User: The target is a nuclear transport factor 2 family protein.

Target sequence: MTDEEIRARNLATLHRALAAVGDVQAQMAHYTDDAVFEFPYAAPPGRVEGKQVITEYLTGALAIFEMKLTVTEVHATTDPDKFVAEFTSEGRVTTTGKPYSNTYISVVRFRDGLICSQKEFYNPNAAVEALTPDE

Starting nanobody, numbered sequentially along the chain: EVQLVESGGGLVQPGRSLTLSCAASGFTFSRYAMGWYRQAPGKQRELVAAIQTGITYYADSVKGRFTISRDNAKNSIYLQMNSLRPEDTALYYCARQLFLYFADLYAVWGQGTQVTVSS

Folding the sequences together gives this model.
């Protein structure tokens, strides 16, 4: 395949994965078995390895963060297996009842047409505020 | 003042069980995630198990052997440790955290209780 064909395939997969957020099984169908999710702005920085572990993580996280994601822009790179996605979230945190919104950049890497790495940057101050109970 | 006090550690033989307890005070207990961490000599502190509302998480090394539970009326969490192995030997810490899967910069830590698994 040419770089252009690889890029087009991977872009289509990325859009399908992002559109499936909220349905963890549907989302994870687009990932490799050894995929890694990273959260560099978690403290300490977060890392979740393996499709099954990521599935458990997202199932729990989305029960706490009830939210809708909106993709705002997707950037191809000179590497046809690497993309950068910009998106936003809006919703609430179920444990506190507080509203929650955020903005994101994810650096996404592909192997053989599936996502093998996702590094997600978000505003940690927004997450801390929404997760912190009012006392 | 937020306080977390661990108890229940000790010396046990391999294959035996222990229950750790963590008594919490000074905050709205039911609204936070709580976790158990452990640190063996020369190693980094690692998450063992966590609970937030009714949702639990376990490190792969303890799945099926350890159970975290929470009693909001007693402001306490527990760690039931079954089928203990020498590699479970560590100082075990209770933590209050904002999110189930990892401690954050605002986490509060107890002083720890030692678990030693040895013949």
């Amino acid at each position: 395949m040419t770089d252009e064909e690889i890029r087009a395939r991977n872009l289509a997969t990325l859009h399908r994965a992002l559109a499936a957020v909220g349905d963890v099984q549907a989302q994870m169908a687009h990932y490799t078995d050894d995929a890694v999710f990273e959260f560099p702005y978690a403290a300490p920085p977060g890392r979740v390895e393996g499709k099954q572990v990521i599935t458990e993580y997202l199932t729990g996280a989305l029960a706490i963060f009830e939210m809708k994601l909106t993709v705002t822009e997707v950037h191809a790179t000179t590497d046809p297996d690497k993309f950068v996605a910009e998106f936003t979230s809006e919703g609430r945190v179920t444990t506190t009842g507080k509203p929650y919104s955020n903005t994101y950049i994810s650096v996404v890497r592909f192997r053989d047409g599936l996502i093998c790495s996702q590094k997600e940057f978000y505003n940690p101050n927004a997450a801390v505020e929404a997760l912190t109970p009012d006392e | 003042e937020v306080q977390l006090v661990e108890s229940g550690g000790g010396l046990v033989q391999p294959g035996r069980s222990l229950t750790l307890s963590c008594a919490a005070s000074g905050f709205t207990f039911s609204r936070y995630a709580m976790g158990w961490y452990r640190q063996a000599p020369g190693k980094q502190r690692e998450l063992v198990a966590a609970i937030q509302t009714g949702i639990t998480y376990y490190a792969d090394s303890v799945k099926g052997r350890f159970t975290i539970s929470r009693d909001n009326a007693k402001n306490s969490i527990y760690l039931q440790m079954n089928s203990l192995r020498p590699e479970d030997t560590a100082l075990y810490y209770c933590a209050r955290q904002l999110f189930l899967y990892f401690a954050d910069l605002y986490a509060v830590w107890g002083q720890g209780t030692q678990v030693t698994v040895s013949s």

All structures and binding effects here come from computation rather than measurement.

For the binder, I'm considering arginine 31 to lysine, phenylalanine 102 to leucine and alanine 103 to glycine. Worth it?

Expert: Probably, yes. A large gain in binding is predicted. In CDR1, Lys31 rests against target Pro133 as the arginine does. In CDR3, Leu102 gives up the phenylalanine's contact with target Ala42 and, like Gly103, only grazes target Ala43 and Pro44. Binder Tyr101 loses a hydrogen bond to the backbone of target Tyr57. These contacts don't explain the gain, and no single edit can take the credit. All three carry forward in the template, the best design so far.

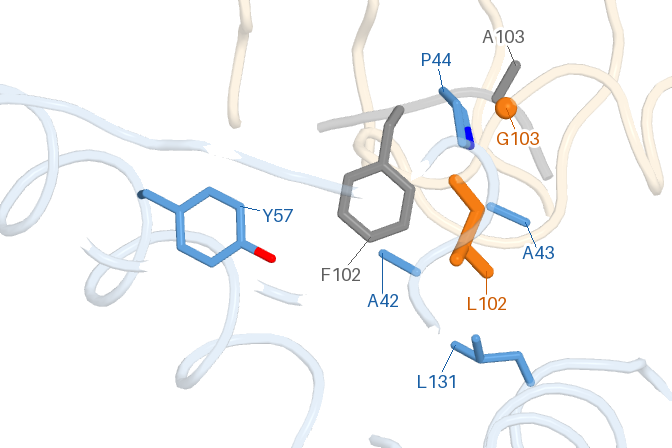
Phenylalanine 102 to leucine and alanine 103 to glycine near target Ala42, Ala43 and Pro44, with old side chains gray, new ones orange and target residues blue. The close-ups each come from a single predicted structure, whose polar contacts are dashed; the description keeps to bonds found in a majority of the models.

User: Assume we change leucine 98 to aspartate and phenylalanine 99 to glycine. Is binding predicted to drop?

Expert: Yes, it's predicted to drop sharply. In the template's CDR3, Leu98 lies against target Val128, Leu131 and Thr132, while Phe99 covers target Ala61, Ile64, Phe65 and Leu131. This design can't be placed reliably, plausibly because adding a charge and removing a ring leaves that largely hydrophobic surface without a partner.

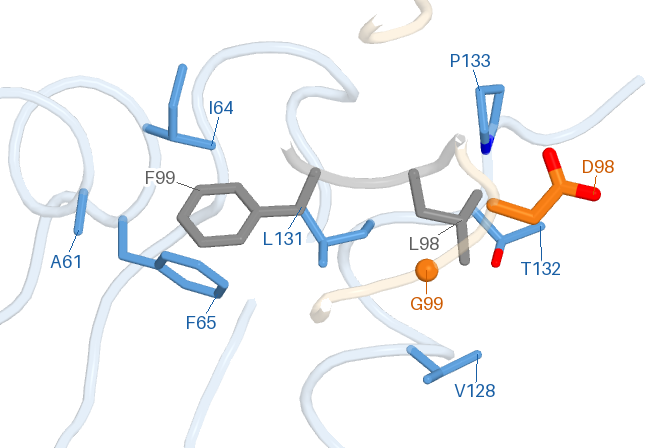
Leucine 98 to aspartate and phenylalanine 99 to glycine, overlaid on the template's pose near target Ile64, Phe65, Val128 and Leu131.

User: Compared with the template, do threonine 28 to isoleucine, lysine 31 to glutamate and tyrosine 32 to aspartate improve predicted binding?

Expert: No, predicted binding declines steeply. In the template's CDR1, Thr28 hydrogen-bonds to target Glu135, and Lys31 and Tyr32 lean on target Pro133. The new binding geometry is uncertain, but isoleucine lacks threonine's hydroxyl, and the added negative charges may repel the target's acidic tail.

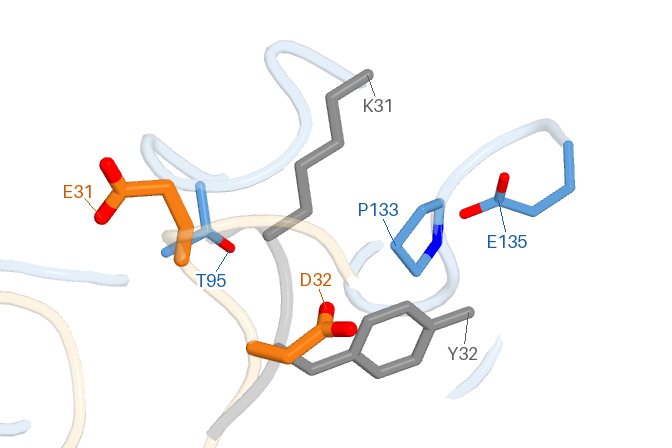
Lysine 31 to glutamate and tyrosine 32 to aspartate, overlaid on the template's pose near target Pro133 and Glu135.

User: Are threonine 53 to serine and phenylalanine 99 to threonine worth making?

Expert: Probably not; binding is predicted to fall. In CDR2, Thr53 sits against target Thr95, which serine only brushes. Thr99 keeps target Leu131 but loses Ala61, Ile64 and Phe65. The binder shifts, bringing its Tyr101 onto target Ala61 and loosening its Gln52 and Leu105 contacts. The missing ring is a likely cause, though the edits aren't separated.

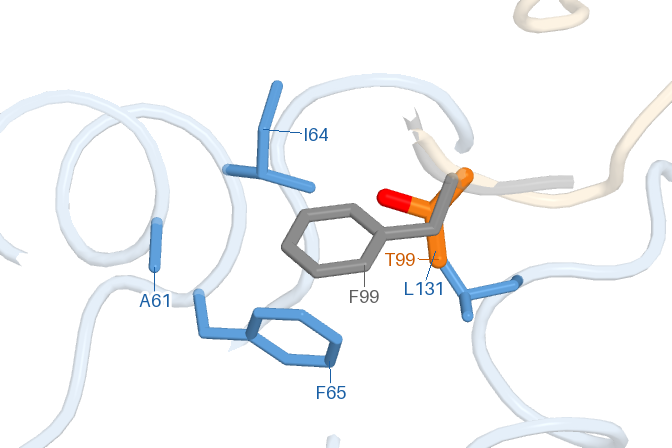
Phenylalanine 99 to threonine beside target Ala61, Ile64, Phe65 and Leu131.

User: Suppose we introduce glycine 54 to serine, tyrosine 101 to phenylalanine and leucine 105 to glutamate. Does predicted binding drop?

Expert: Yes, a large drop is predicted. Position 54 in CDR2 has no lasting target contact either way. The binder shifts, and Phe101 extends beyond the tyrosine's partner, target Tyr57, to Phe39, Ala42, Gly46 and Val48, with a backbone hydrogen bond to Ala43. Meanwhile, Glu105 in CDR3 scarcely reaches target Ala43, where leucine fits closely. A charge beside that nonpolar residue, or the shift itself, may outweigh the added contacts.

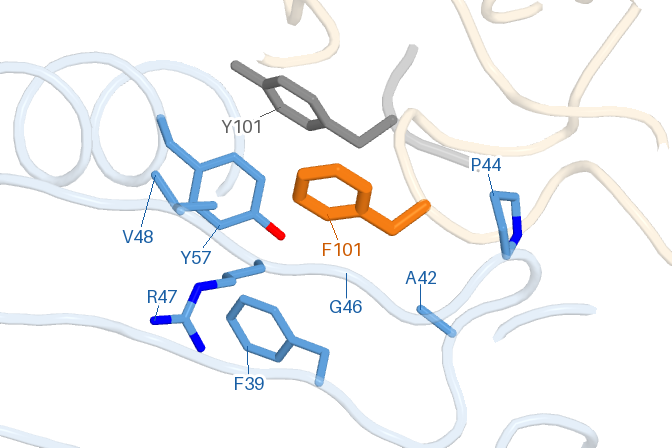
Tyrosine 101 to phenylalanine among target Phe39, Ala42, Gly46, Val48 and Tyr57.

User: Is a design with lysine 31 to histidine and tyrosine 32 to phenylalanine expected to bind better than the template?

Expert: No, it's expected to bind far worse. Both template residues touch target Pro133, and their replacements yield no dependable model of the complex. Phenylalanine keeps the ring, so the tyrosine's hydroxyl or the lysine may matter, but the contacts don't settle it.

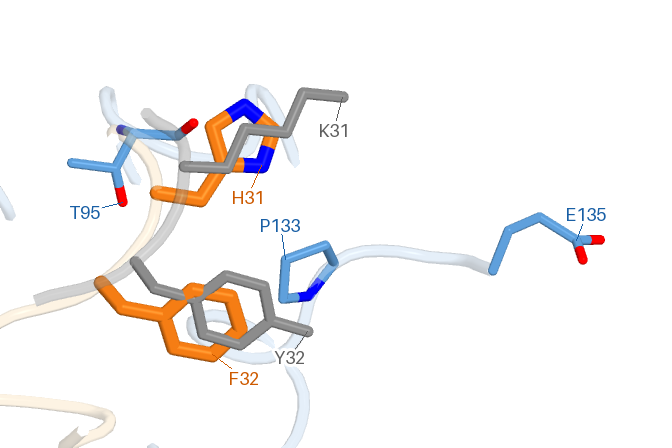
Lysine 31 to histidine and tyrosine 32 to phenylalanine, with target Thr95, Pro133 and Glu135.

User: I'm thinking about tyrosine 106 to glutamate. Worth it?

Expert: Probably not; binding is predicted to fall sharply. Tyr106 in CDR3 lies against target Val128, which glutamate hardly touches. A new contact between binder Leu102 and target Ala42 doesn't compensate. This lone edit suggests that the nonpolar valine is much better served by a broad ring than by a carboxylate.

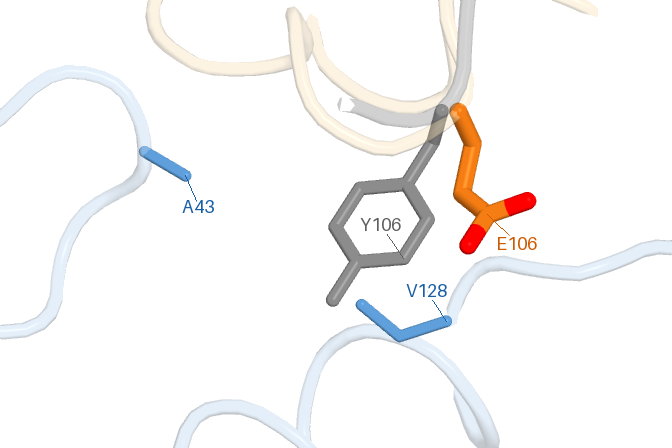
Tyrosine 106 to glutamate, with target Ala43 and Val128.

User: Assume isoleucine 55 to tyrosine and leucine 98 to glutamine go in. Is binding predicted to weaken?

Expert: Yes, it's predicted to weaken greatly. Ile55 in CDR2 meets a target helix at Gly60 and Ile64, and Leu98 meets target Val128, Leu131 and Thr132. No trustworthy pose emerges after the edits. Tyrosine may crowd the helix, and glutamine may be too polar for the leucine's site.

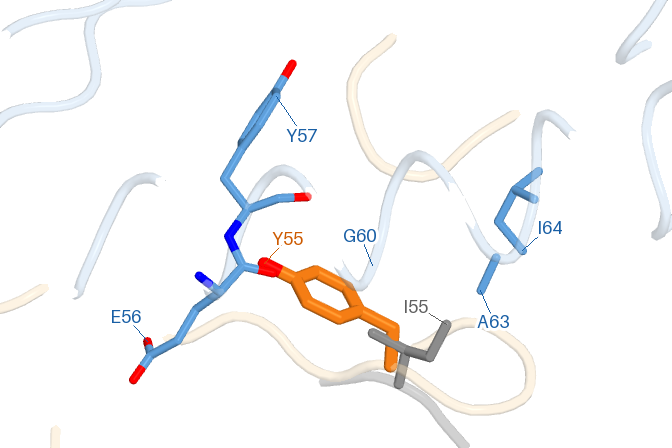
Isoleucine 55 to tyrosine, overlaid on the template's pose near target Gly60, Ala63 and Ile64.

User: Against the template, do glutamine 52 to valine and leucine 98 to arginine improve modelled binding?

Expert: No, modelled binding declines a great deal. Val52 in CDR2 retains the glutamine's contacts with target Ile64 and Thr95. Arg98 still reaches target Val128 and Leu131 but loses Thr132, and binder Tyr106 comes away from target Val128. A long, charged side chain may disturb this hydrophobic cluster, although the valine could contribute too.

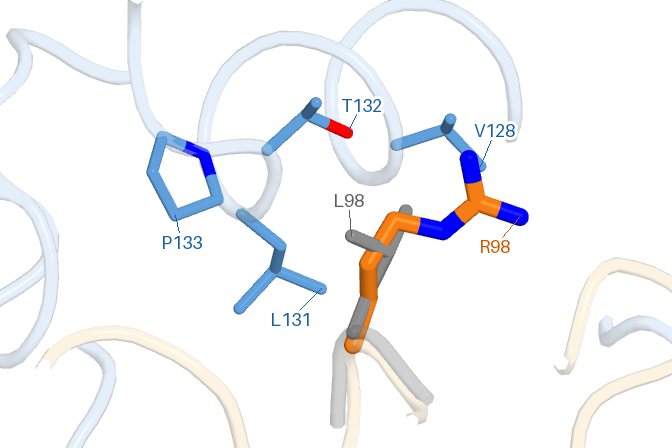
Leucine 98 to arginine beside target Val128, Leu131 and Thr132.

User: Would isoleucine 55 to valine with tyrosine 106 to arginine be worthwhile?

Expert: Probably not; weaker binding is predicted. The shorter Val55 keeps target Gly60 but no longer reaches Ile64. Arg106 preserves the contact with target Val128, perhaps through its hydrocarbon stem. Either the reduced helix coverage or the lost ring could be responsible.

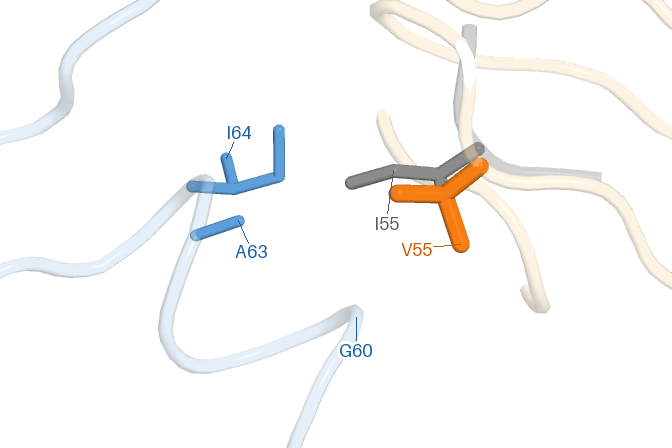
Isoleucine 55 to valine beside target Gly60, Ala63 and Ile64.

User: Suppose tyrosine 32 to aspartate is the only edit. Is a drop in binding expected?

Expert: Yes, a steep drop is expected. Tyr32 rests on target Pro133, and with aspartate the binder has no convincing placement. Aromatic rings pair well with proline, whereas aspartate offers little nonpolar surface and may repel target Glu135. This edit is damaging even without the other CDR1 changes.

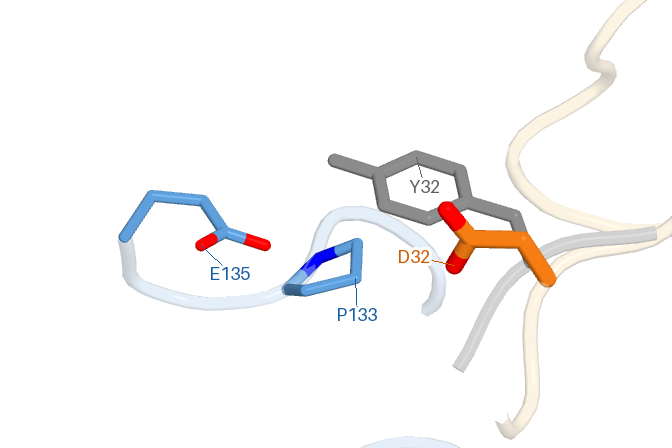
Tyrosine 32 to aspartate, overlaid on the template's pose near target Pro133 and Glu135.

User: Does threonine 53 to glycine improve predicted binding over the template?

Expert: Yes, predicted binding improves. The threonine's contact with target Thr95 fades to a light touch, and binder Gln52 also leaves Thr95, while binder Ile55 gains target Ala63. Removing the side chain may let CDR2 settle more comfortably against the helix. Gly53 joins the template.

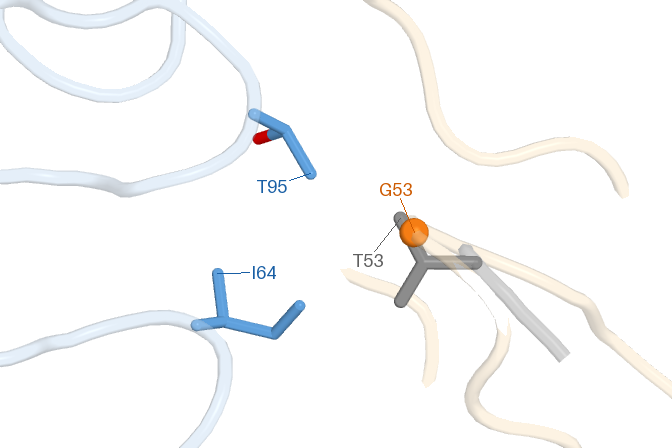
Threonine 53 to glycine near target Ile64 and Thr95.

User: How about glutamine 52 to glutamate, leucine 102 to phenylalanine and aspartate 104 to glutamate? Worth it?

Expert: Probably not; a large loss of binding is predicted. Glu52 keeps target Ile64 and adds Thr95. Phe102 spreads from the leucine's partner, target Gly46, to Phe39, Ala42 and Tyr57. Either residue at 104 only skims target Ala43 and Pro44. The contacts don't account for the loss, though partly burying a charge at 52 could be costly.

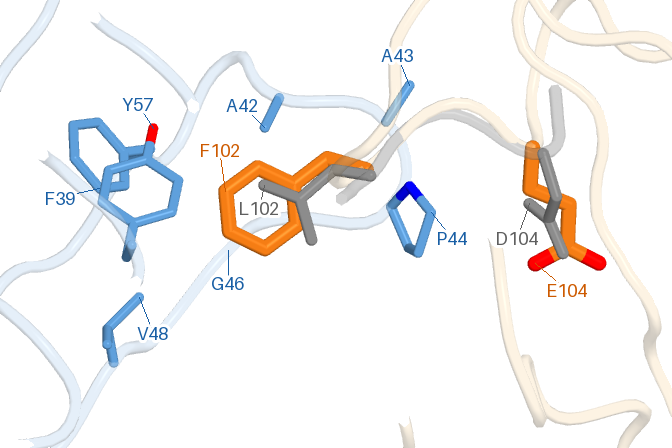
Leucine 102 to phenylalanine and aspartate 104 to glutamate, with target Phe39, Ala42, Ala43, Pro44, Gly46 and Tyr57.

User: Assume we make lysine 31 to tryptophan and glycine 103 to valine. Does computed binding fall?

Expert: Yes, computed binding falls heavily. In the template, Lys31 touches target Pro133, and Gly103 brushes target Ala43 and Pro44. How this design would dock is unclear. Tryptophan may be too bulky, or branched valine may restrict a CDR3 shape that glycine allows.

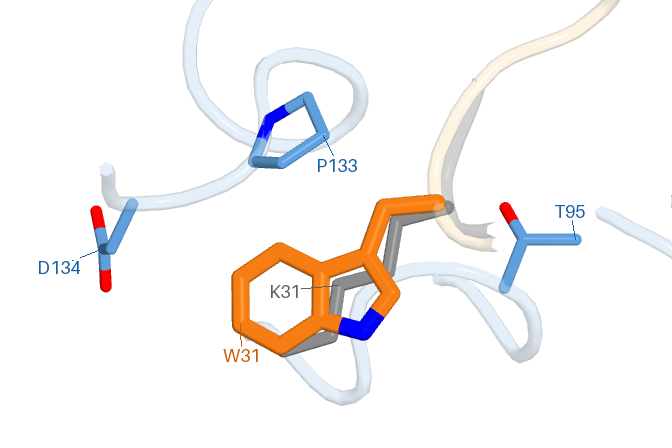
Lysine 31 to tryptophan, overlaid on the template's pose near target Thr95, Pro133 and Asp134.

User: Relative to the template, is predicted binding better with tyrosine 32 to asparagine and leucine 98 to lysine?

Expert: No, it's predicted to be far worse. The binder adopts a different pose. Asn32 loses target Pro133 and finds no stable partner, while Lys98 leaves target Val128, Leu131 and Thr132 and merely grazes Thr95. The polar replacements probably remove packing that holds the original orientation.

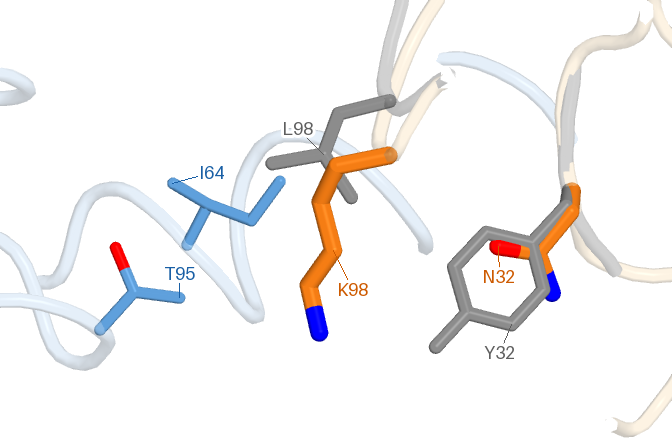
Leucine 98 to lysine and tyrosine 32 to asparagine near target Ile64 and Thr95, with the template overlaid on the new pose.

User: I'm considering glutamine 97 to leucine and leucine 102 to phenylalanine. Worth it?

Expert: Probably, yes. Stronger binding is predicted. Position 97 in CDR3 makes no persistent target contact before or after. Phe102 keeps target Gly46 and adds Phe39, Val48 and Tyr57, and binder Leu105 gains target Pro44. The ring plausibly fills this hydrophobic patch better than leucine. However, Phe102 also appears in poorer designs, including the start, so any benefit seems to depend on context, and Leu97 may help shape the loop. Both edits enter the template.

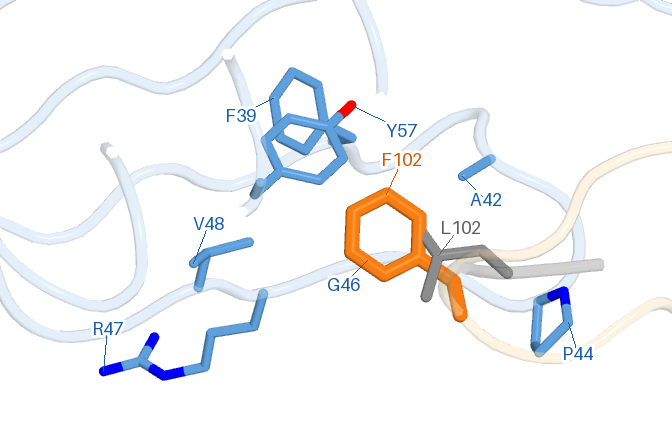
Leucine 102 to phenylalanine among target Phe39, Gly46, Val48 and Tyr57.

User: Which design is best overall?

Expert: The current template, which is predicted to bind far better than the start and has a confidently modelled interface. It carries arginine 31 to lysine, threonine 53 to glycine, glutamine 97 to leucine and alanine 103 to glycine, with position 102 back at phenylalanine.

Its sequence: EVQLVESGGGLVQPGRSLTLSCAASGFTFSKYAMGWYRQAPGKQRELVAAIQGGITYYADSVKGRFTISRDNAKNSIYLQMNSLRPEDTALYYCARLLFLYFGDLYAVWGQGTQVTVSS

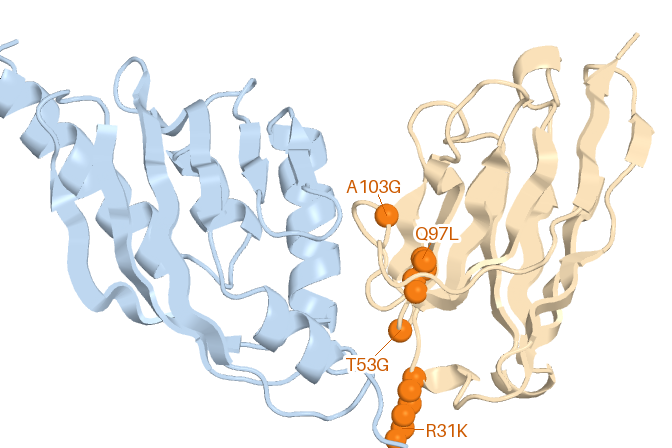
The whole final complex, with the target pale blue, the binder pale orange and side chains that differ from the start as orange spheres.

User: What does this target want from a binder?

Expert: The predictions favor a mostly hydrophobic, aromatic CDR3. That means aliphatic Leu98 on target Val128, Leu131 and Thr132, the Phe99 ring on target Ala61, Ile64, Phe65 and Leu131, and Tyr106 on target Val128. Binder Tyr101 lines the target helix at Tyr57, Gly60 and Ala61, and binder Phe102 covers the patch around target Phe39 and Val48. Binder Leu105 meets target Ala43 and Pro44, with a backbone hydrogen bond to Ala43.

Around that core, they favor Lys31 and aromatic Tyr32 at target Pro133, neutral Gln52 and nonpolar Ile55 against the helix, and glycine at binder position 53 and possibly 103. Framework Lys63 forms a salt bridge with target Glu56, though no edit tests it.

The clearest things to avoid are acidic replacements for the binder's rings at 32 and 106. Combined edits also argue against polar or charged residues at 98, small ones at 99, glutamate at 31, 52 or 105, and extra bulk at 31, 55 or 103, although their individual effects remain uncertain.